# Substitutions in an antibody Fv against a 2Fe-2S protein

The target is a 2Fe-2S iron-sulfur cluster-binding protein from Microbacteriaceae.

Target sequence: MTRIVYVLPDGAERLVEASDGESLMRAALQNDISEIVGECGGEMSCGTCHVYIDDAPDGIDPQSRDERELLDMVDSARPSSRLACQIAVRPELAGLCVRIADAQ

Starting Fv, numbered sequentially along each chain: VH: EVQLVQSGAEVKKPGESLKISCKGSGYTSTIKLIGWVRQMPGKGLEWMGIIFLSDSDTRYSPSFQGQVTISADKSITTAYLQWSSLKASDTAMYYCARHRPLIGLDYWGQGTLVTVSS VL: DIVMTQTPLSSPVTLGQPASISCRSSQSLDLGKTAIPPSWLQQRPGQPPRLLIYDLSTRASGVPDRFSGSGAGTDFTLKISRVEAEDVGVYYCMQSRYYPPTFGGGTKVEIK

Predicted complex (target, then binder):
């Protein structure tokens, strides 16, 4: 179990004890953090699991070309933007702050 | 060691504008969020809002929304708190603090005393 | 907004005796497995606040082991096992589980 902190669009904080190997999107959804939408179920076709990760550790899954291209179509994308479905929980991510992007 | 150094005390009249600052030093790469806290004379602590230095994303307490402006200059690790028109009721001590999700407000500035009187 | 109710408002204590400060939230801070326990701050006279306890029971750097935190749900406690003169001040709890973050009203610890 790895501790992940989600910051909701309004600024509220949620601590999740996430199972290693599951995605940041699934960990949030399984803990009733519905602010991450995830409409495509993690298939990387909709961009609705958009988060900002400002303090990414070296062990974080790298951004693929497909992820980067999808995020380029998202108006609120920033250099810290990631798709939560593309990042697996690992012990190296303990204490990671995941800022959920506003849906609009 | 992280330090937050605030701008000096201010004496103002109602209706004047003011911008106070909070500058980080030390391990500044660890300063990602800065929060502002008001303490009226003899009173407790009031959370005013936070700002993400990376992109200036800002969140306000409903009590302070529209009353102040929080801004930042990430190139110098500095956050600002600003009033366009001060009121006597704005007389208070204002603190900035580093915010870390889960942990809270772990390093505090020395405070900036703002006095608004005619 | 979440109300954090602290009791007592004032705690006069004889040096070397324990002090206990309660913080009660208007809603559970551990609902739905996404708990964020409150943190505890100390404000000595004339000084800015400083972090004492976070993550329920973890002492911040430089905080003596006479300070301990505990609690669950809506009820949280800060204890000072043996009050020293330097412990005089106001203690605040703070929650960030719900928007906006809120502080308790404070508990003044003083030497009687």
């Amino acid at each position: 179990m790895t501790r992940i902190v989600y910051v909701l669009p309004d600024g509220a904080e949620r601590l999740v004890e996430a199972s290693d190997g599951e995605s940041l999107m699934r960990a949030a959804l399984q803990n009733d953090i519905s602010e991450i939408v995830g409409e495509c179920g993690g298939e990387m076709s909709c961009g609705t699991c958009h988060v900002y990760i400002d303090d990414a550790p070296d062990g974080i899954d790298p951004q693929s070309r497909d992820e980067r291209e999808l995020l380029d179509m998202v108006d609120s994308a920033r250099p810290s933007s990631r798709l939560a479905c593309q990042i697996a929980v690992r012990p190296e991510l303990a204490g990671l702050c995941v800022r959920i992007a506003d849906a609009q | 060691e992280v330090q937050l150094v605030q701008s000096g005390a201010e004496v103002k009249k109602p209706g004047e504008s003011l911008k106070i600052s909070c500058k980080g030093s030390g391990y500044t790469s660890t300063i990602k969020l800065i929060g502002w806290v008001r303490q009226m004379p003899g009173k407790g602590l009031e959370w005013m809002g936070i700002i993400f230095l990376s992109d200036s994303d800002t969140r306000y307490s409903p009590s302070f929304q529209g009353q102040v402006t929080i801004s930042a200059d990430k190139s110098i690790t500095t956050a600002y708190l600003q009033w366009s028109s001060l009121k006597a009721s704005d007389t208070a001590m204002y603190y900035c603090a580093r915010h870390r999700p889960l942990i809270g407000l772990d390093y505090w500035g020395q405070g900036t005393l703002v006095t608004v009187s005619s | 907004d979440i109300v954090m109710t602290q009791t007592p408002l004032s705690s006069p204590v004889t040096l070397g005796q324990p002090a206990s400060i309660s913080c009660r939230s208007s809603q559970s801070l551990d609902l739905g497995k996404t708990a964020i326990p409150p943190s505890w701050l100390q404000q000595r006279p004339g000084q800015p606040p400083r972090l004492l306890i976070y993550d329920l029971s973890t002492r911040a750097s430089g905080v003596p082991d006479r300070f301990s935190g505990s609690g669950a749900g809506t009820d949280f406690t800060l204890k000072i096992s043996r009050v020293e003169a330097e412990d005089v001040g106001v203690y605040y709890c703070m929650q960030s589980r719900y928007y906006p973050p809120t502080f308790g009203g404070g508990t003044k610890v003083e030497i009687k």

All structures and binding effects described here come from computation, not measurement.

## CDR-H3, with a CDR-L1 position

The first design combines VH H99->F with VL A35->P. The histidine hydrogen-bonds to target E13, while the alanine only grazes target L15. Grafting the pair onto the starting Fv is predicted to loosen its grip severely, and the complex can no longer be placed with confidence. Phenylalanine cannot donate a hydrogen bond to the glutamate, which makes it a suspect, though this design alone cannot separate the two substitutions.

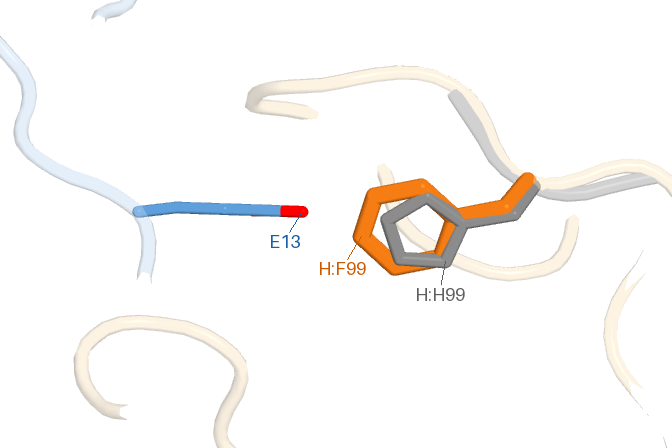
VH H99->F is laid onto the earlier pose beside target E13, with the old side chain gray, the new one orange and the target blue. Dashes in these pictures mark polar contacts in a single prediction; a bond that most other predictions lack is treated as absent in the text.

VH P101->Y replaces a proline that rests against target strand residues V5, V7 and C97. Our model estimates that this diminishes binding. No reliable pose emerges, perhaps because the aromatic ring needs more room than this nonpolar patch offers. The starting Fv remains the working design.

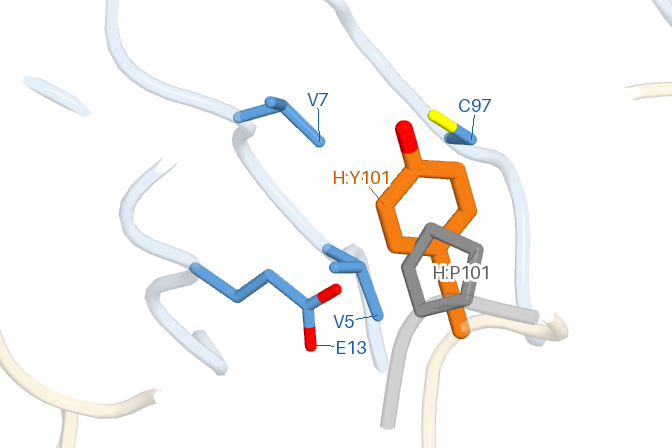
VH P101->Y is shown with target V5, V7, E13 and C97.

## CDR-H2 and CDR-H3 on the target's strands

VH F52->Y adds a hydroxyl to a ring lying against target R99. Applied to the working design, it is predicted to favor binding. The tyrosine keeps the R99 contact, and VH P101 now also meets target E13. A more polar ring may suit this charged neighborhood, but no new hydrogen bond appears to explain the gain. VH Y52 is carried forward.

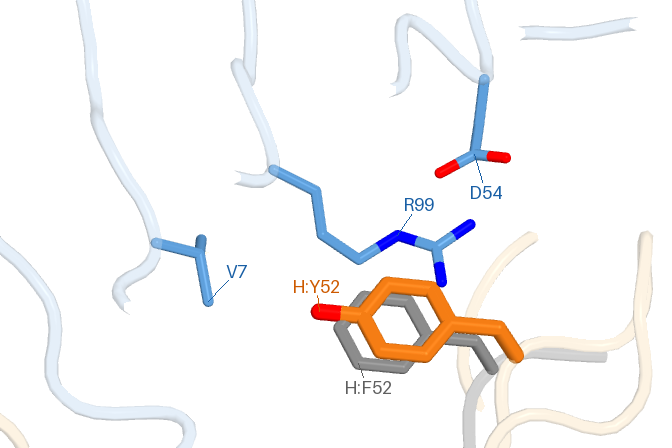
VH F52->Y is shown with target V7, D54 and R99.

VH P101->G removes the ring that now contacts target V7, E13 and C97. Grafted onto the working design, it greatly weakens the predicted grip, leaving no dependable pose. Glycine offers less packing surface and frees a backbone that proline restrains, and either change could be costly.

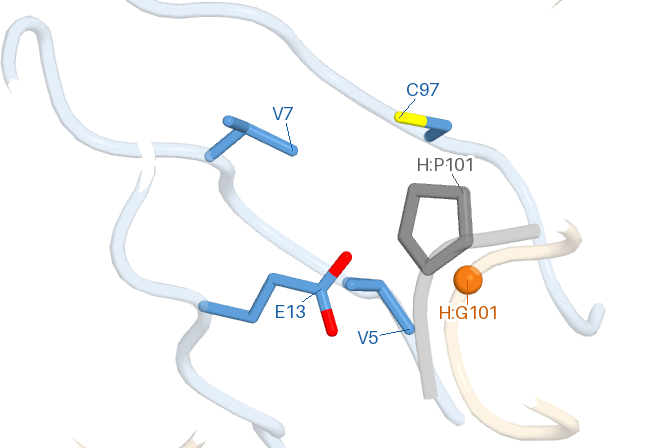
VH P101->G is shown with target V5, V7, E13 and C97.

## The loops around target D10 to L15

The next design pairs VL R97->K with VL Y99->R in CDR-L3. The arginine lies against target R14 despite their like charges and hydrogen-bonds to it through its backbone, while the tyrosine covers target D10 and G11. The model estimates that the pair sharply diminishes binding. The pose is too uncertain to read contacts from, so loss of the aromatic ring is only one possible cause. Neither substitution is kept.

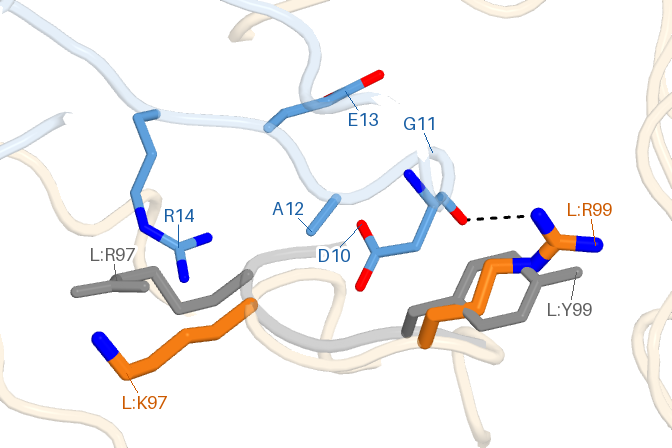
VL R97->K and VL Y99->R are shown with target D10 through R14.

VH P101->I puts a branched hydrocarbon where proline meets target V7, E13 and C97. In the working design, it is predicted to strongly disfavor binding, and no convincing complex results. Hydrophobicity alone seems insufficient here, so the ring's shape or its hold on the loop probably matters.

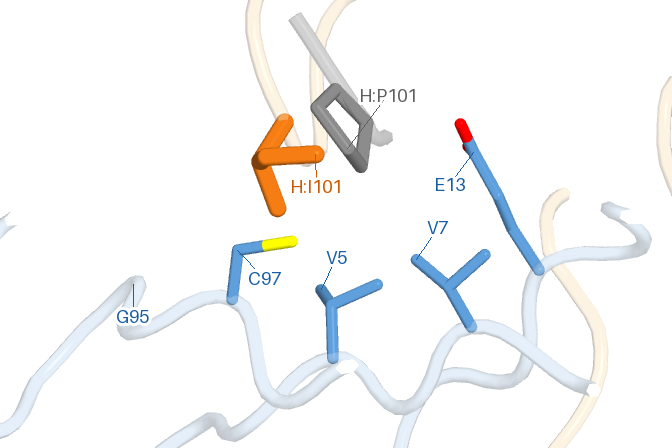
VH P101->I is shown with target V5, V7, E13, G95 and C97.

VL A35->W greatly enlarges a CDR-L1 residue that just brushes target L15. Grafting it in leaves the predicted grip about the same. Tryptophan also makes only glancing contact with L15, suggesting that the side chain points away from the interface. The alanine stays.

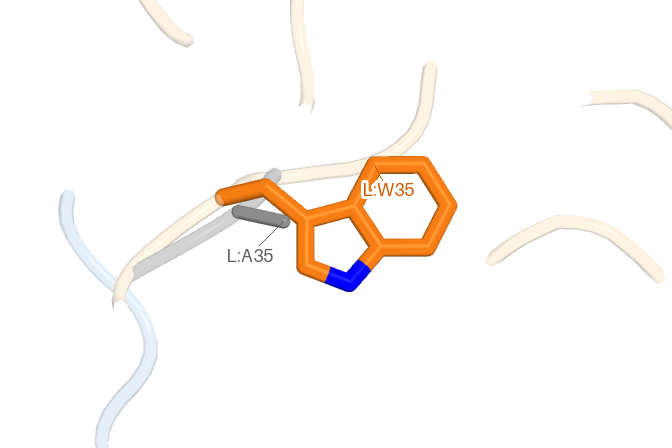
VL A35->W is shown with no target residue close enough to draw.

VL Y99->R now comes alone, replacing the ring over target D10 and G11. Our model estimates a large drop in binding, with no trustworthy pose. This substitution is therefore damaging without VL R97->K, whose own effect remains unknown. A positive charge near target D10 apparently cannot stand in for a ring against this loop.

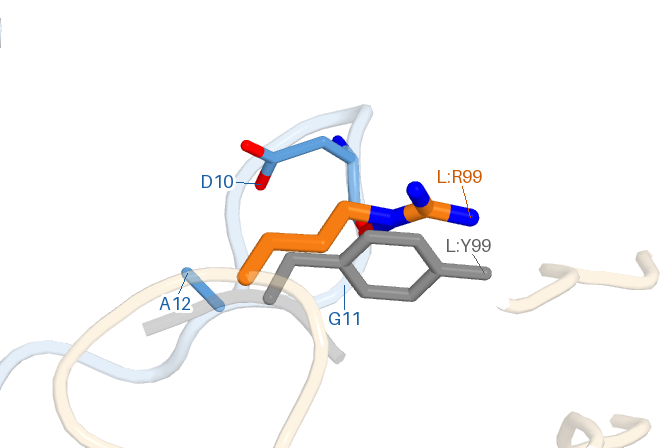
VL Y99->R is shown with target D10, G11 and A12.

VL Y99->I swaps the same ring, on target D10 and G11, for an aliphatic side chain. Applied to the working design, it heavily disfavors predicted binding, and the pose is again unresolved. Target G11 has no side chain to shield its backbone, and a flat ring probably covers such a surface better than a short, branched group.

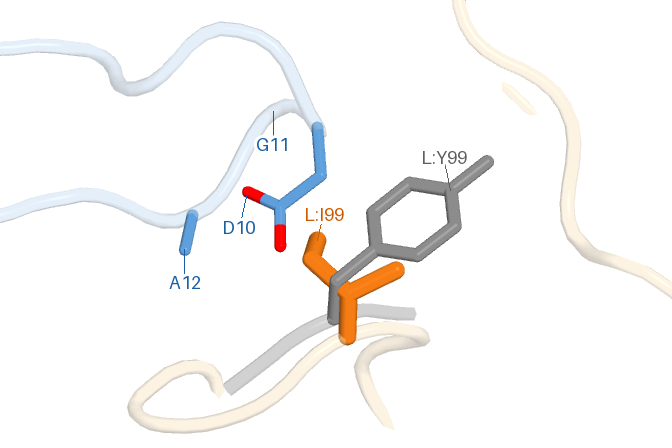
VL Y99->I is shown with target D10, G11 and A12.

## VH contacts near target C97 and R99, with CDR-L1

VH Y52->F is combined with VL A35->P, changing residues that respectively lean on target R99 and skim target L15. Grafting both in leaves the modelled grip essentially unchanged, and neither is kept. Both contacts persist, although VH D57 loses a salt bridge to target R78. The proline may offset the return to phenylalanine, but the contacts do not show how. This sequence differs from the first design tried only in retaining VH H99, which points to VH H99->F as the cause of that earlier loss.

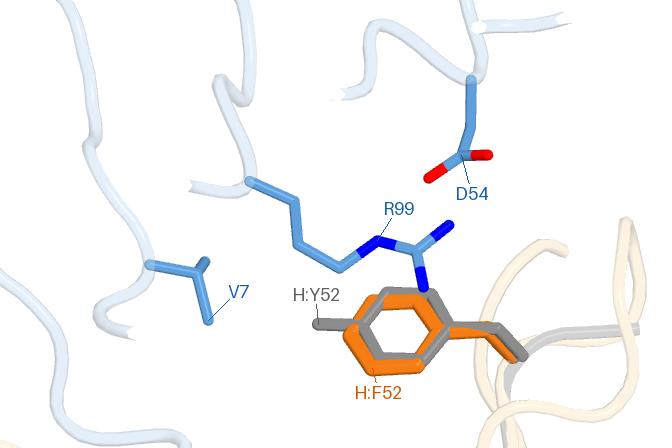
VH Y52->F is shown with target V7, D54 and R99.

VH P101->R brings a long, charged side chain to the proline's place against target V7, E13 and C97. The model estimates greatly diminished binding and cannot settle on a pose. Any attraction to target E13 is presumably outweighed by crowding or by loss of the proline's backbone restraint.

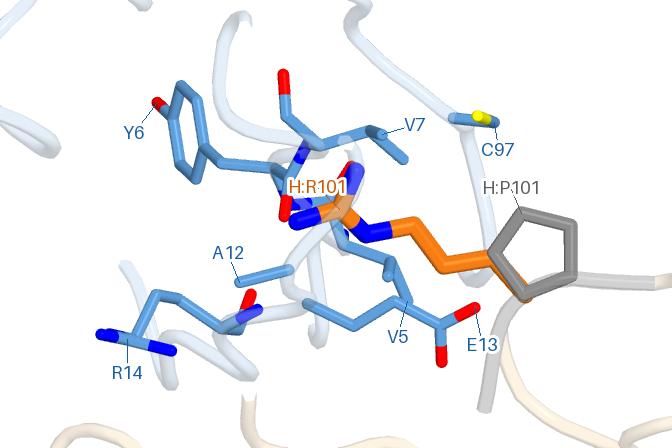
VH P101->R is laid onto the earlier pose among target residues including V5, V7, E13 and C97.

VH Y52->R replaces the ring resting on target R99. In the working design, this is predicted to disfavor binding severely, with no well-defined complex. Both phenylalanine and tyrosine offer the target arginine an aromatic surface, whereas a second arginine would likely repel it. The tyrosine stays.

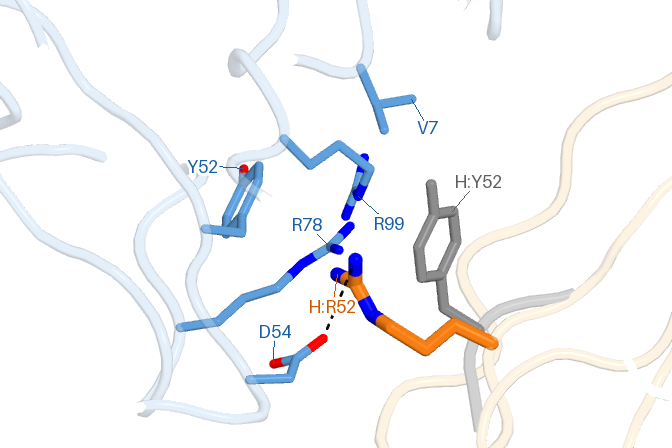
VH Y52->R is shown with the target's V7, Y52, D54, R78 and R99.

## CDR-L3 and CDR-L1 along the target's loop and strand

VL Y98->E puts an acid in place of a ring that scarcely reaches target A12. Grafting it onto the working design leaves the predicted grip much as it was. The glutamate forms a salt bridge with target R14, and VL T34 gains contact with target L15. The ion pair may only repay the cost of taking water from its charges. The substitution is not kept.

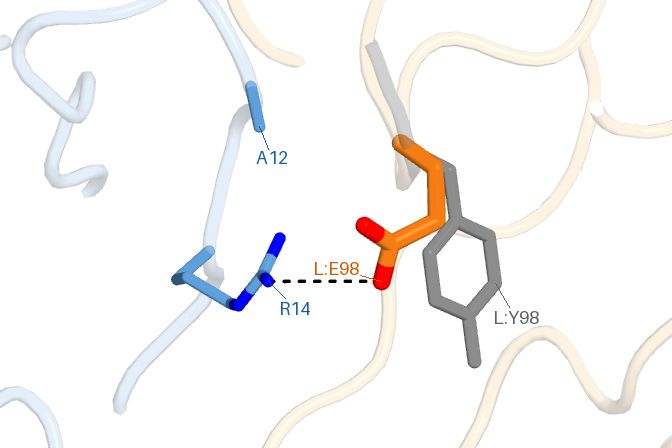
VL Y98->E is shown with target A12 and R14.

Across the same target strand, VH P101->L replaces the proline touching target V7, E13 and C97. Our model estimates a steep loss of binding and gives no credible pose. Leucine lacks isoleucine's branch next to the backbone yet also fares badly, reinforcing the inference that this site needs proline's compact, constrained ring.

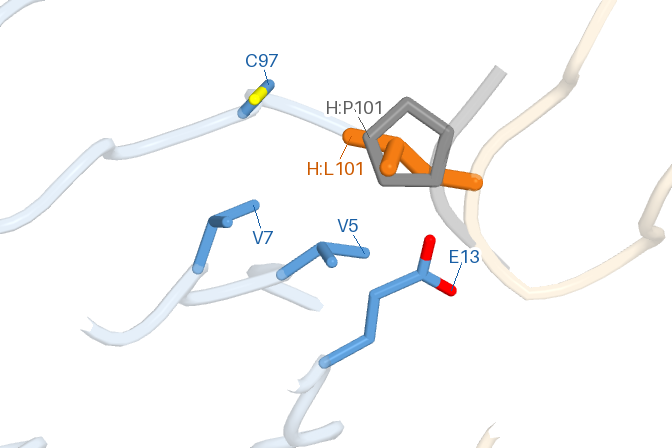
VH P101->L is shown with target V5, V7, E13 and C97.

VL A35->S comes with VL S96->T. The alanine is marginally in contact with target L15, while VL S96 sits against target E13, making both a backbone-to-backbone hydrogen bond and a bond to its side chain. Applied together, they are predicted to favor binding. VL T96 preserves the E13 interactions, VL S35 forms a main-chain hydrogen bond with the backbone of target L15, and VL T34 also meets L15. CDR-L1 may be settling closer to the strand, though neither substitution can be credited alone. Both join the working design.

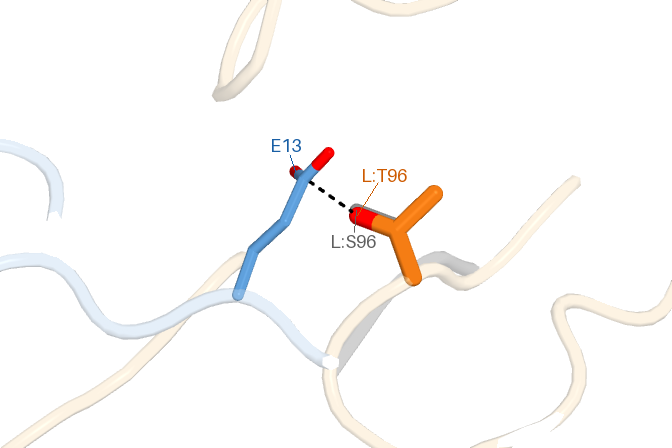
VL S96->T is shown with target E13.

VL Y99->F removes the hydroxyl from a ring that, in this working design, contacts target D10. Grafting it in improves the predicted grip. Phenylalanine lies across target D10, G11 and A12, suggesting that the ring fits the loop more closely without its hydroxyl. That agrees with the losses for arginine and isoleucine, which both discard the ring. VL F99 is kept.

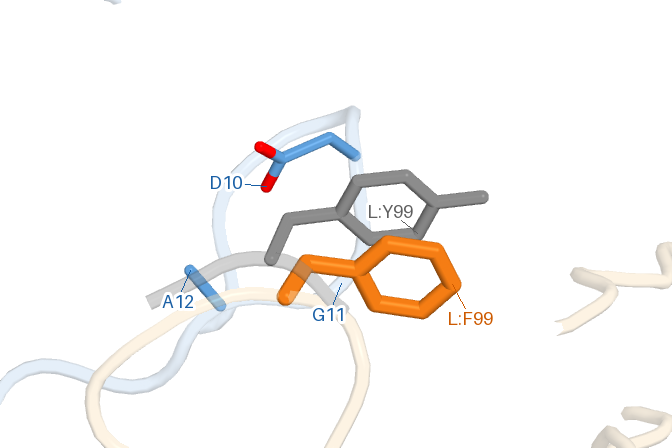
VL Y99->F is shown with target D10, G11 and A12.

## The whole interface

The best design carries VH F52->Y, VL A35->S, VL S96->T and VL Y99->F. It is predicted to bind far better than the starting Fv, with moderate confidence in the modelled interface.

Its sequence is: VH: EVQLVQSGAEVKKPGESLKISCKGSGYTSTIKLIGWVRQMPGKGLEWMGIIYLSDSDTRYSPSFQGQVTISADKSITTAYLQWSSLKASDTAMYYCARHRPLIGLDYWGQGTLVTVSS VL: DIVMTQTPLSSPVTLGQPASISCRSSQSLDLGKTSIPPSWLQQRPGQPPRLLIYDLSTRASGVPDRFSGSGAGTDFTLKISRVEAEDVGVYYCMQTRYFPPTFGGGTKVEIK

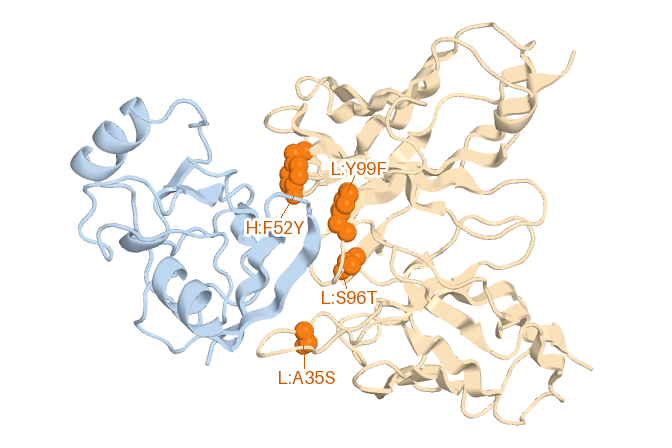
The final complex shows the target in pale blue and the Fv in pale orange, with side chains that differ from the start as orange spheres.

The predictions favor a binder that holds the target's D10 to L15 segment with both chains. Target E13 is central, taking hydrogen bonds from VH H99, the VH L102 backbone and VL T96. That argues for keeping histidine at VH 99 and a small hydroxyl-bearing residue at VL 96. VL I36 lies along target E13 to L15, and VL 99 does best with an aromatic ring, preferably phenylalanine, over target D10 to A12.

Against target V7 and C97, the predictions favor proline at VH 101 over every replacement tried. At target R99 they favor an aromatic VH 52, with tyrosine ahead when changed alone. VH D55 and VH D57 form salt bridges to that arginine, and VL D55 pairs with target R3, although these acids were never varied.

Extra bulk at VL 35 and a salt bridge from VL 98 bring no predicted gain. The changes the predictions warn against are replacing VH P101, putting phenylalanine at VH 99, and giving up the rings at VH 52 or VL 99, even where a nearby target acid makes arginine look attractive.